The target is a nucleotidyl transferase of the AbiEii/AbiGii toxin family, from Clostridia.

Target sequence: MLDNLFRRAFRIIDASGIPEDEWAFGGGTVVALRFRHRESVDVDVFLSDAQLLTLLSPRLNEEAAAMTGDYVEMPHFVKLRFPEGEIDFIIAPCLTEICRERGTFVNREAWVETPEEIVIKK

Starting binder sequence: NNQAEKSYLKLSKLSRPEIIQEAKSLLKKVKAFFKRAEKSGESKNSRKIRILRVLYKQLKKLLRRAEKSKQVSDVEALFEMYISVQSSFQEILQ

The two are predicted to dock like this:
Amino acid sequence: MLDNLFRRAFRIIDASGIPEDEWAFGGGTVVALRFRHRESVDVDVFLSDAQLLTLLSPRLNEEAAAMTGDYVEMPHFVKLRFPEGEIDFIIAPCLTEICRERGTFVNREAWVETPEEIVIKK
Amino acid sequence: NNQAEKSYLKLSKLSRPEIIQEAKSLLKKVKAFFKRAEKSGESKNSRKIRILRVLYKQLKKLLRRAEKSKQVSDVEALFEMYISVQSSFQEILQ
């Protein structure tokens, strides 16, 4: 279930052309991975710049459009709904000096918020 | 947002071929800007220029799609992407 959400997120982000360093998996995603006890979980993807958000909307992203017609688009987030859960694309600036670290998600490396960054945003 | 509204009003009066031509014109202007920015070696606005390059590449992709397809959704996507590129570009030029 969670692995499929990560695969969807990667496909959608790849289709967008957004560079790897402009996005990261958020803290809710880290908690879900650690516990893996879920029926329905969210994958959070944080974006560094508001201008990139529209590239992830089904209106402009062919992979997102092919996967779902069930979504919410607002100025500061895009939420995509799937049978196995939700992917949230959210504008979130870095609050600490070192706010991201490397993680591995379905055998693919990506940035993820550090524990320090997660705590400060809470 | 004011720039997005101005672009929307301009494009809302255009036919599909005119929207395609506007997108091509914008791509040429932005490409020329990239060449000038590379030659100057200026690091100011380097992040905004990097973002603009991402949007520029997507506008090219959507333009090719709108040229091959006559579906309204493809022209609407091109229009939306044009607004995004124009807004980003004007922010840098200000």

All structures and binding effects described here are predicted by computer, not measured in a laboratory.

## Candidate 1: R47Q, I51E and Q58Y

What happens when the binder's third helix takes R47Q, I51E and Q58Y together? The candidate is far inferior by the score to the starting design, which remains the baseline.

In that design, binder R47 forms a salt bridge with target E22 and a hydrogen bond with S48. Binder I51 rests against target D49, Q51 and L52, while binder Q58 hydrogen-bonds to the target backbone at A15 and S16. The altered binder cannot be placed reliably, so its contacts are unknown, and no single replacement can be blamed.

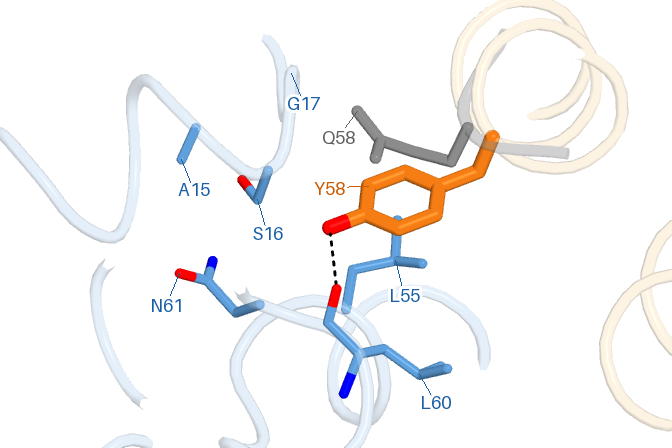
Q58Y is shown near target A15, S16, G17 and L55, with the old side chain gray, the new one orange and target residues blue. Dashes in these pictures mark polar contacts in a single prediction; the text follows the consensus of the predictions, so the two can differ.

## Candidate 2: R47L

How does R47L fare alone, on the same helix? It is predicted to destabilize the complex, so R47 stays.

Leucine only grazes target E22, giving up arginine's salt bridge there and its hydrogen bond to target S48. Binder I51 also loses contact with target Q51. This polar, acidic patch probably has little use for a hydrocarbon side chain.

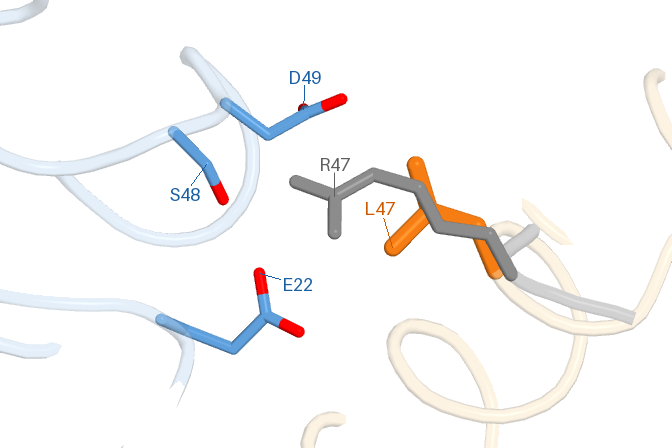
R47L is shown beside target E22, S48 and D49.

## Candidate 3: Q3L, L9A and R65K

What do Q3L and L9A in helix 1 do alongside R65K in helix 3? They leave the score about level, and the baseline stands.

Neither helix 1 position has a lasting target contact, before or after. At binder position 65, lysine turns arginine's faint contact with target E62 into a salt bridge, but the combination shows no net benefit.

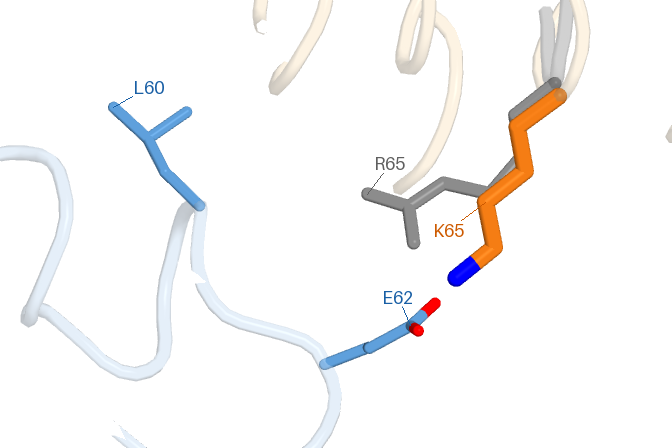
R65K is shown with target L60 and E62.

## Candidate 4: K24E

Does reversing a charge in helix 2, with K24E, matter? Predicted stability is essentially unchanged, and the replacement is not kept. Neither side chain engages the target steadily, which likely explains why either charge is tolerated.

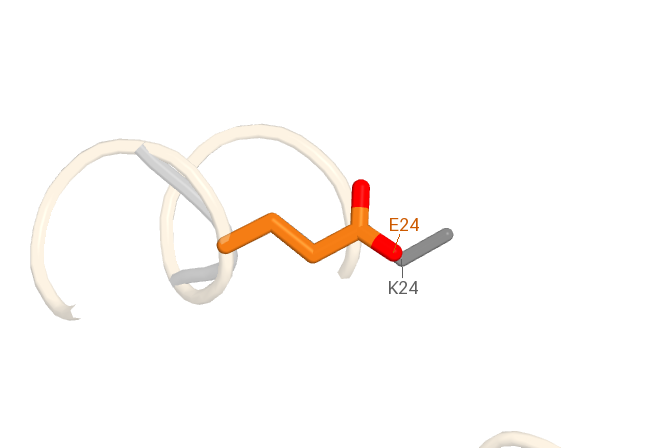
K24E is shown, with no target residue near enough to draw.

## Candidate 5: K61N

What is the effect of K61N in helix 3? This candidate is inferior by the score and is set aside.

Binder K61 donates a hydrogen bond to the backbone of target A15 and pairs with the negative charge of target E62. Asparagine keeps neither interaction, presumably because it is short and neutral. Binder R65 settles against E62, apparently without making up the difference.

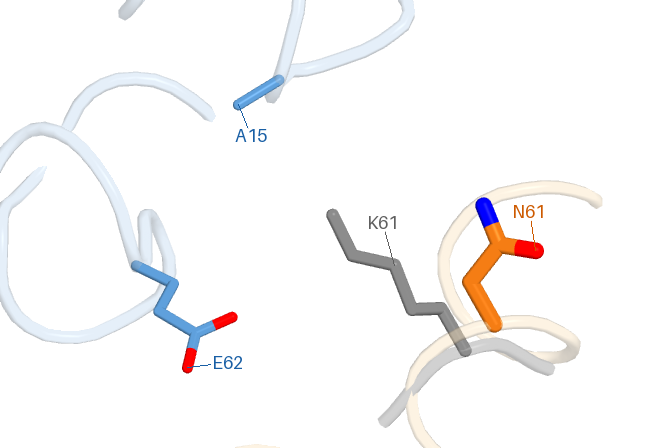
K61N is shown with target A15 and E62.

## Candidate 6: R47N, R50E and S84D

How does the complex respond to R47N and R50E in helix 3, plus S84D in helix 4? The set is predicted to destabilize it severely and is dropped.

In the baseline, binder R47 pairs with target E22, binder R50 pairs with target D21 and E22, and binder S84 just brushes target T54. No dependable bound arrangement emerges for the candidate. Removing positive charge and adding negative charge beside an acidic patch plausibly causes repulsion, though the individual effects cannot be separated.

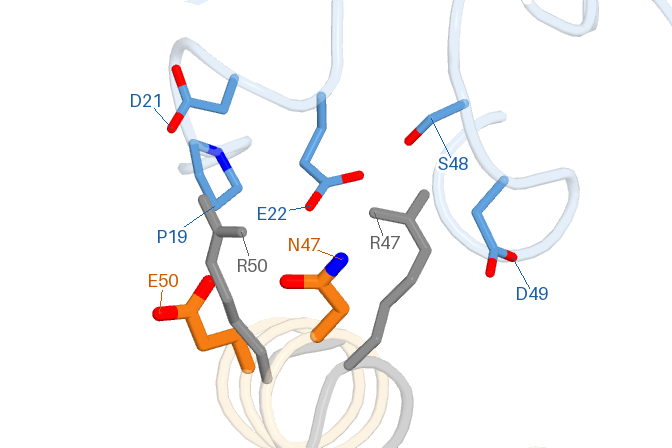
R47N and R50E are shown near target P19, D21, E22, S48 and D49.

## Candidate 7: R50K

What about exchanging one positive residue for another in helix 3, with R50K? The result is superior by the score and becomes the baseline.

Lysine preserves arginine's salt bridges to target D21 and E22 and also lies against target P19. Its slimmer, flexible chain may fit beside the proline ring while still delivering a charge to the acids.

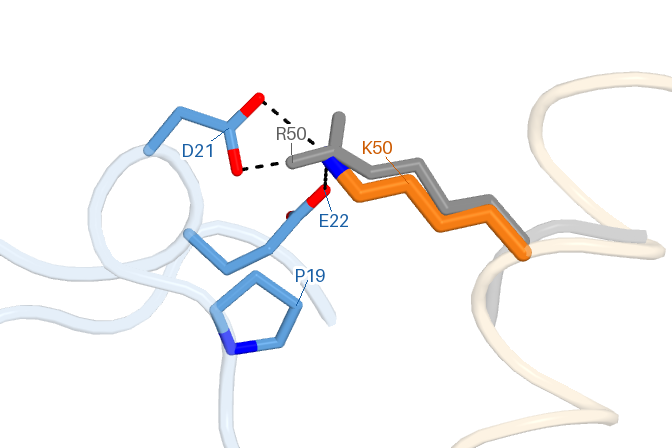
R50K is shown with target P19, D21 and E22.

## Candidate 8: A4Y, K50R and S88N

Where do A4Y in helix 1, K50R in helix 3 and S88N in helix 4 lead? Together they are predicted to destabilize the complex, so the baseline keeps K50.

Binder position 4 has no steady target contact either way. Binder N88 retains serine's hydrogen bond to target Q51 and adds packing there, while binder I51 loses its Q51 contact. Arginine at 50 keeps the salt bridges but gives up target P19. Since it undoes the previous gain, K50R is the likeliest cause, though it is not isolated here.

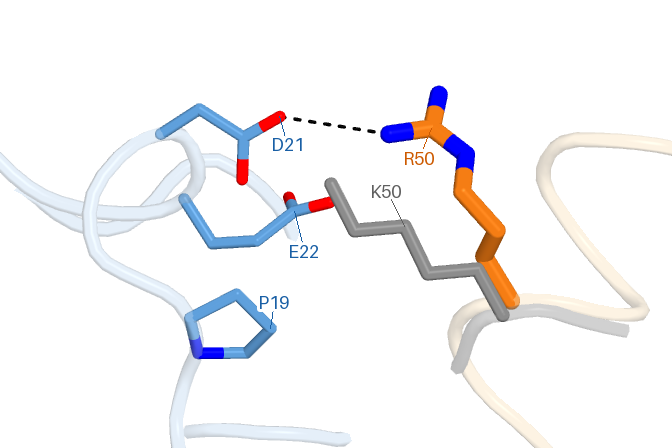
K50R is shown beside target P19, D21 and E22.

## Candidate 9: E80W

What does E80W do in helix 4? It is far inferior by the score, and E80 is retained.

Glutamate forms a salt bridge with target R59, whereas tryptophan merely leans against that arginine. Although binder M81 gains contact with target L60, the added packing seems a poor substitute for complementary charge.

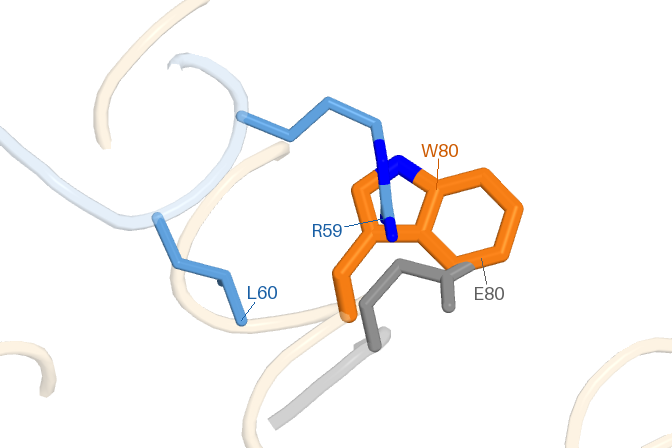
E80W is shown with target R59 and L60.

## Candidate 10: N1S

Does N1S, in the loop at the binder's amino terminus, make a difference? The score is about the same, so the baseline holds. Neither asparagine nor serine maintains contact with the target.

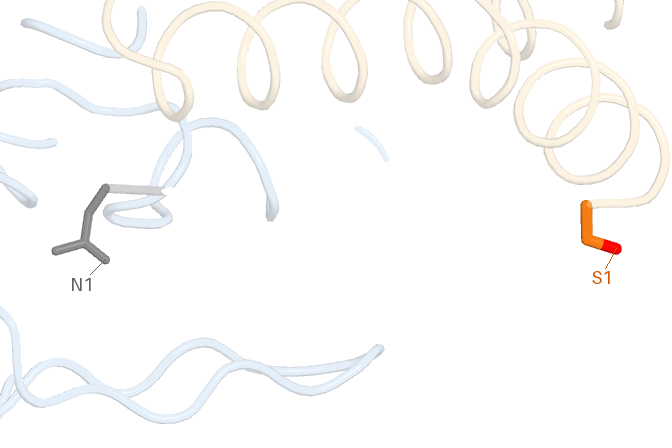
N1S is shown with the old binder overlaid on the new pose and no target residue close enough to draw.

## Candidate 11: R65W

How does R65W in helix 3 play out? It is predicted to destabilize the complex greatly and is discarded.

Binder R65 only skims target L60 and E62, and tryptophan finds no steady partner. The losses appear farther along the helix: binder K50 loses its salt bridge to target E22, and binder I51 and V54 part from target Q51 and L52, respectively. The bulky, neutral ring may shift how the helix sits, whereas the flexible, positive lysine of candidate 3 is tolerated.

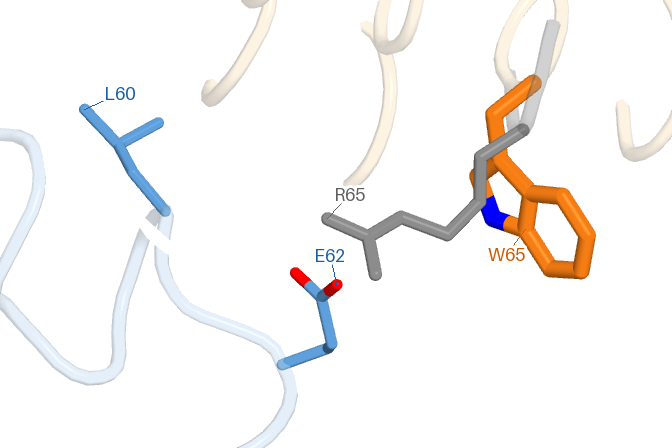
R65W is shown near target L60 and E62.

## Candidate 12: V54I

What comes of V54I, which adds one carbon to a helix 3 side chain? It is predicted to stabilize the complex and joins R50K in the baseline.

Like valine, isoleucine nestles against target P19 and L52, and its extra bulk probably fills that nonpolar space more fully. Elsewhere, binder R65 gains packing against target E62.

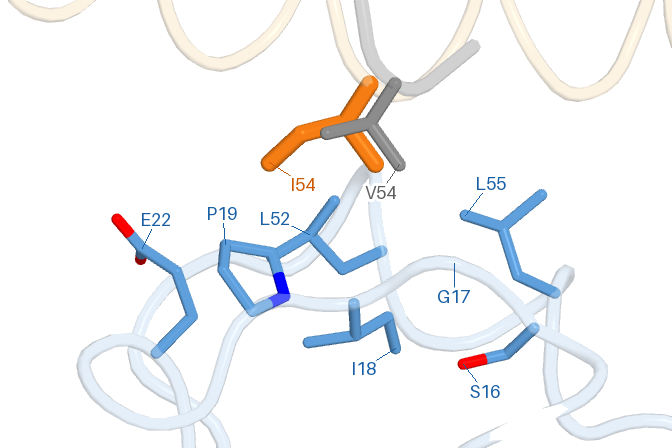
V54I is shown among target residues including I18, P19, L52 and L55.

## Candidate 13: I54K, A77G and E91S

What if I54K in helix 3 accompanies A77G and E91S in helix 4? The candidate is far inferior by the score, and none of it is carried forward.

Beforehand, binder I54 sits against target P19 and L52, binder A77 lightly touches target R59 and L60, and binder E91 has no steady partner. Afterward, the binder's placement is too uncertain to read contacts. Burying lysine's charge in a nonpolar spot could be costly, and glycine could weaken helix 4, but neither is tested alone.

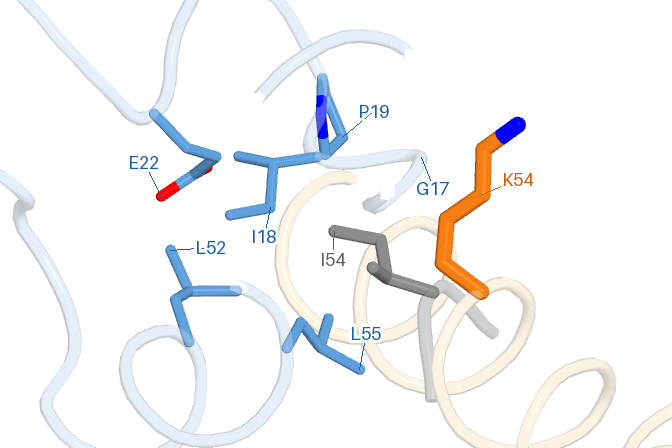
I54K is shown near target residues including P19, E22, L52 and L55.

## Candidate 14: L55F, F79I and Y82A

How do L55F in helix 3 and F79I and Y82A in helix 4 perform together? They are superior by the score, and all three enter the baseline.

Binder L55 contacts the target's own L55, and phenylalanine keeps that contact while extending to target Q51. Binder positions 79 and 82 have no steady target contact before or after. Meanwhile, binder R47 gains a salt bridge with target D49, and binder R65 loses one with target E62. The broader aromatic surface is a plausible contributor, but the credit belongs to the set.

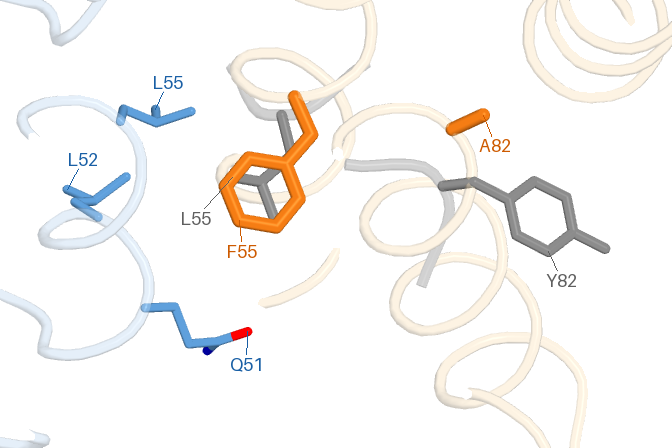
L55F and Y82A are shown with target Q51, L52 and L55.

## Candidate 15: S88N

What does S88N in helix 4 do by itself? Predicted stability hardly moves, and serine stays. In this baseline, binder S88 has no persistent target contact, and asparagine only grazes target Q51, probably too lightly to matter.

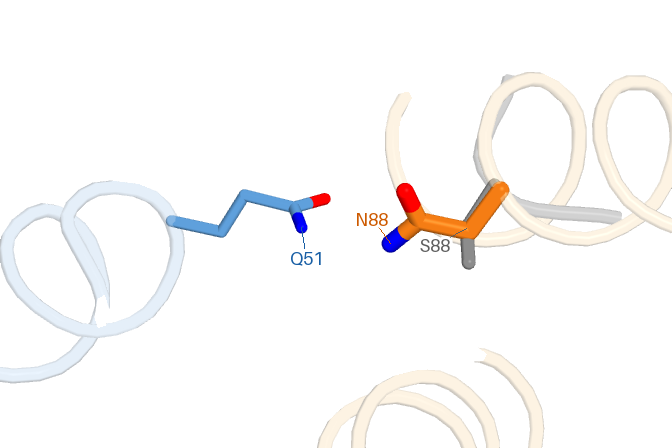
S88N is shown beside target Q51.

## Candidate 16: L9A, M81L and S88N

What happens with L9A in helix 1 and M81L and S88N in helix 4? The candidate roughly ties with the baseline by the score and is not adopted.

Binder M81 lies against target L55 and L60, while leucine keeps only L60. Binder F55 picks up target T54, which may offset that loss. Binder position 9 still has no steady partner, and N88 again just brushes target Q51.

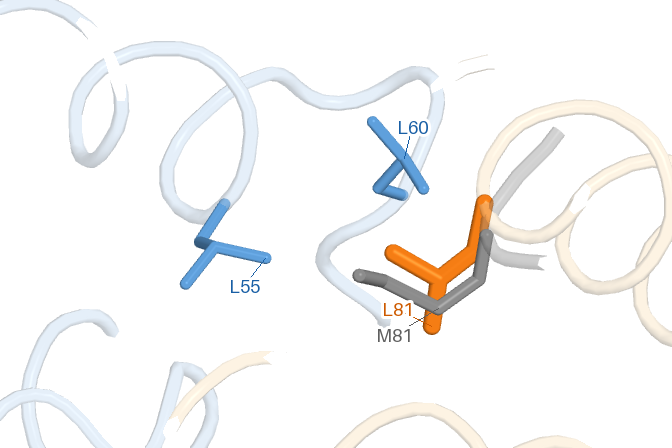
M81L is shown with target L55 and L60.

## What this target wants from a binder

The best design overall is candidate 14, which carries R50K, V54I, L55F, F79I and Y82A. It is far superior to the start by the score, and its interface is modelled with confidence.

Final binder sequence: NNQAEKSYLKLSKLSRPEIIQEAKSLLKKVKAFFKRAEKSGESKNSRKIKILRIFYKQLKKLLRRAEKSKQVSDVEALIEMAISVQSSFQEILQ

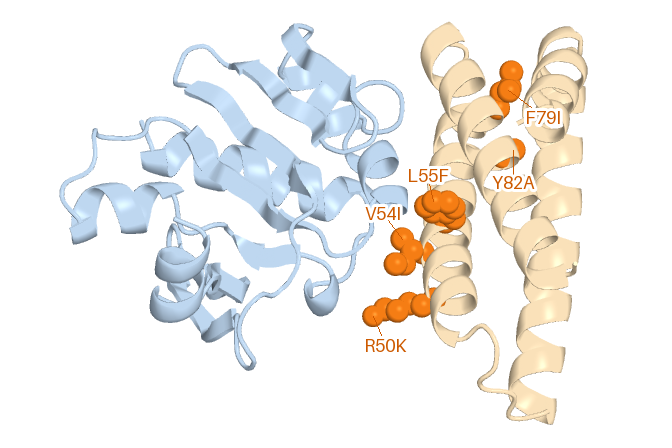
The final complex is shown with the target pale blue, the binder pale orange and side chains that differ from the start as orange spheres.

The predictions favor an interface carried by binder helix 3, with a nonpolar center flanked by charges. At one end, they favor positive side chains: binder R47 for target E22, S48 and D49, and lysine over arginine at 50 for target D21 and E22. In the center, binder I51, I54 and F55 cover target P19, Q51, L52 and L55. Isoleucine is preferred to valine at 54, while support for F55 comes only from a combination.

Farther along, binder Q58 hydrogen-bonds to the target backbone from A15 to G17, though its contribution is never isolated. The long, positive binder K61 suits target A15 and E62. On helix 4, the predictions favor negative E80 opposite target R59, with nonpolar methionine or leucine at 81 against target L60.

They argue against removing the charges at binder positions 47, 61 and 80, and against tryptophan at 65 or 80. Combined replacements also caution against an acid at 50 or a charge at 51 or 54. Changes away from the interface, such as N1S and K24E, make little predicted difference.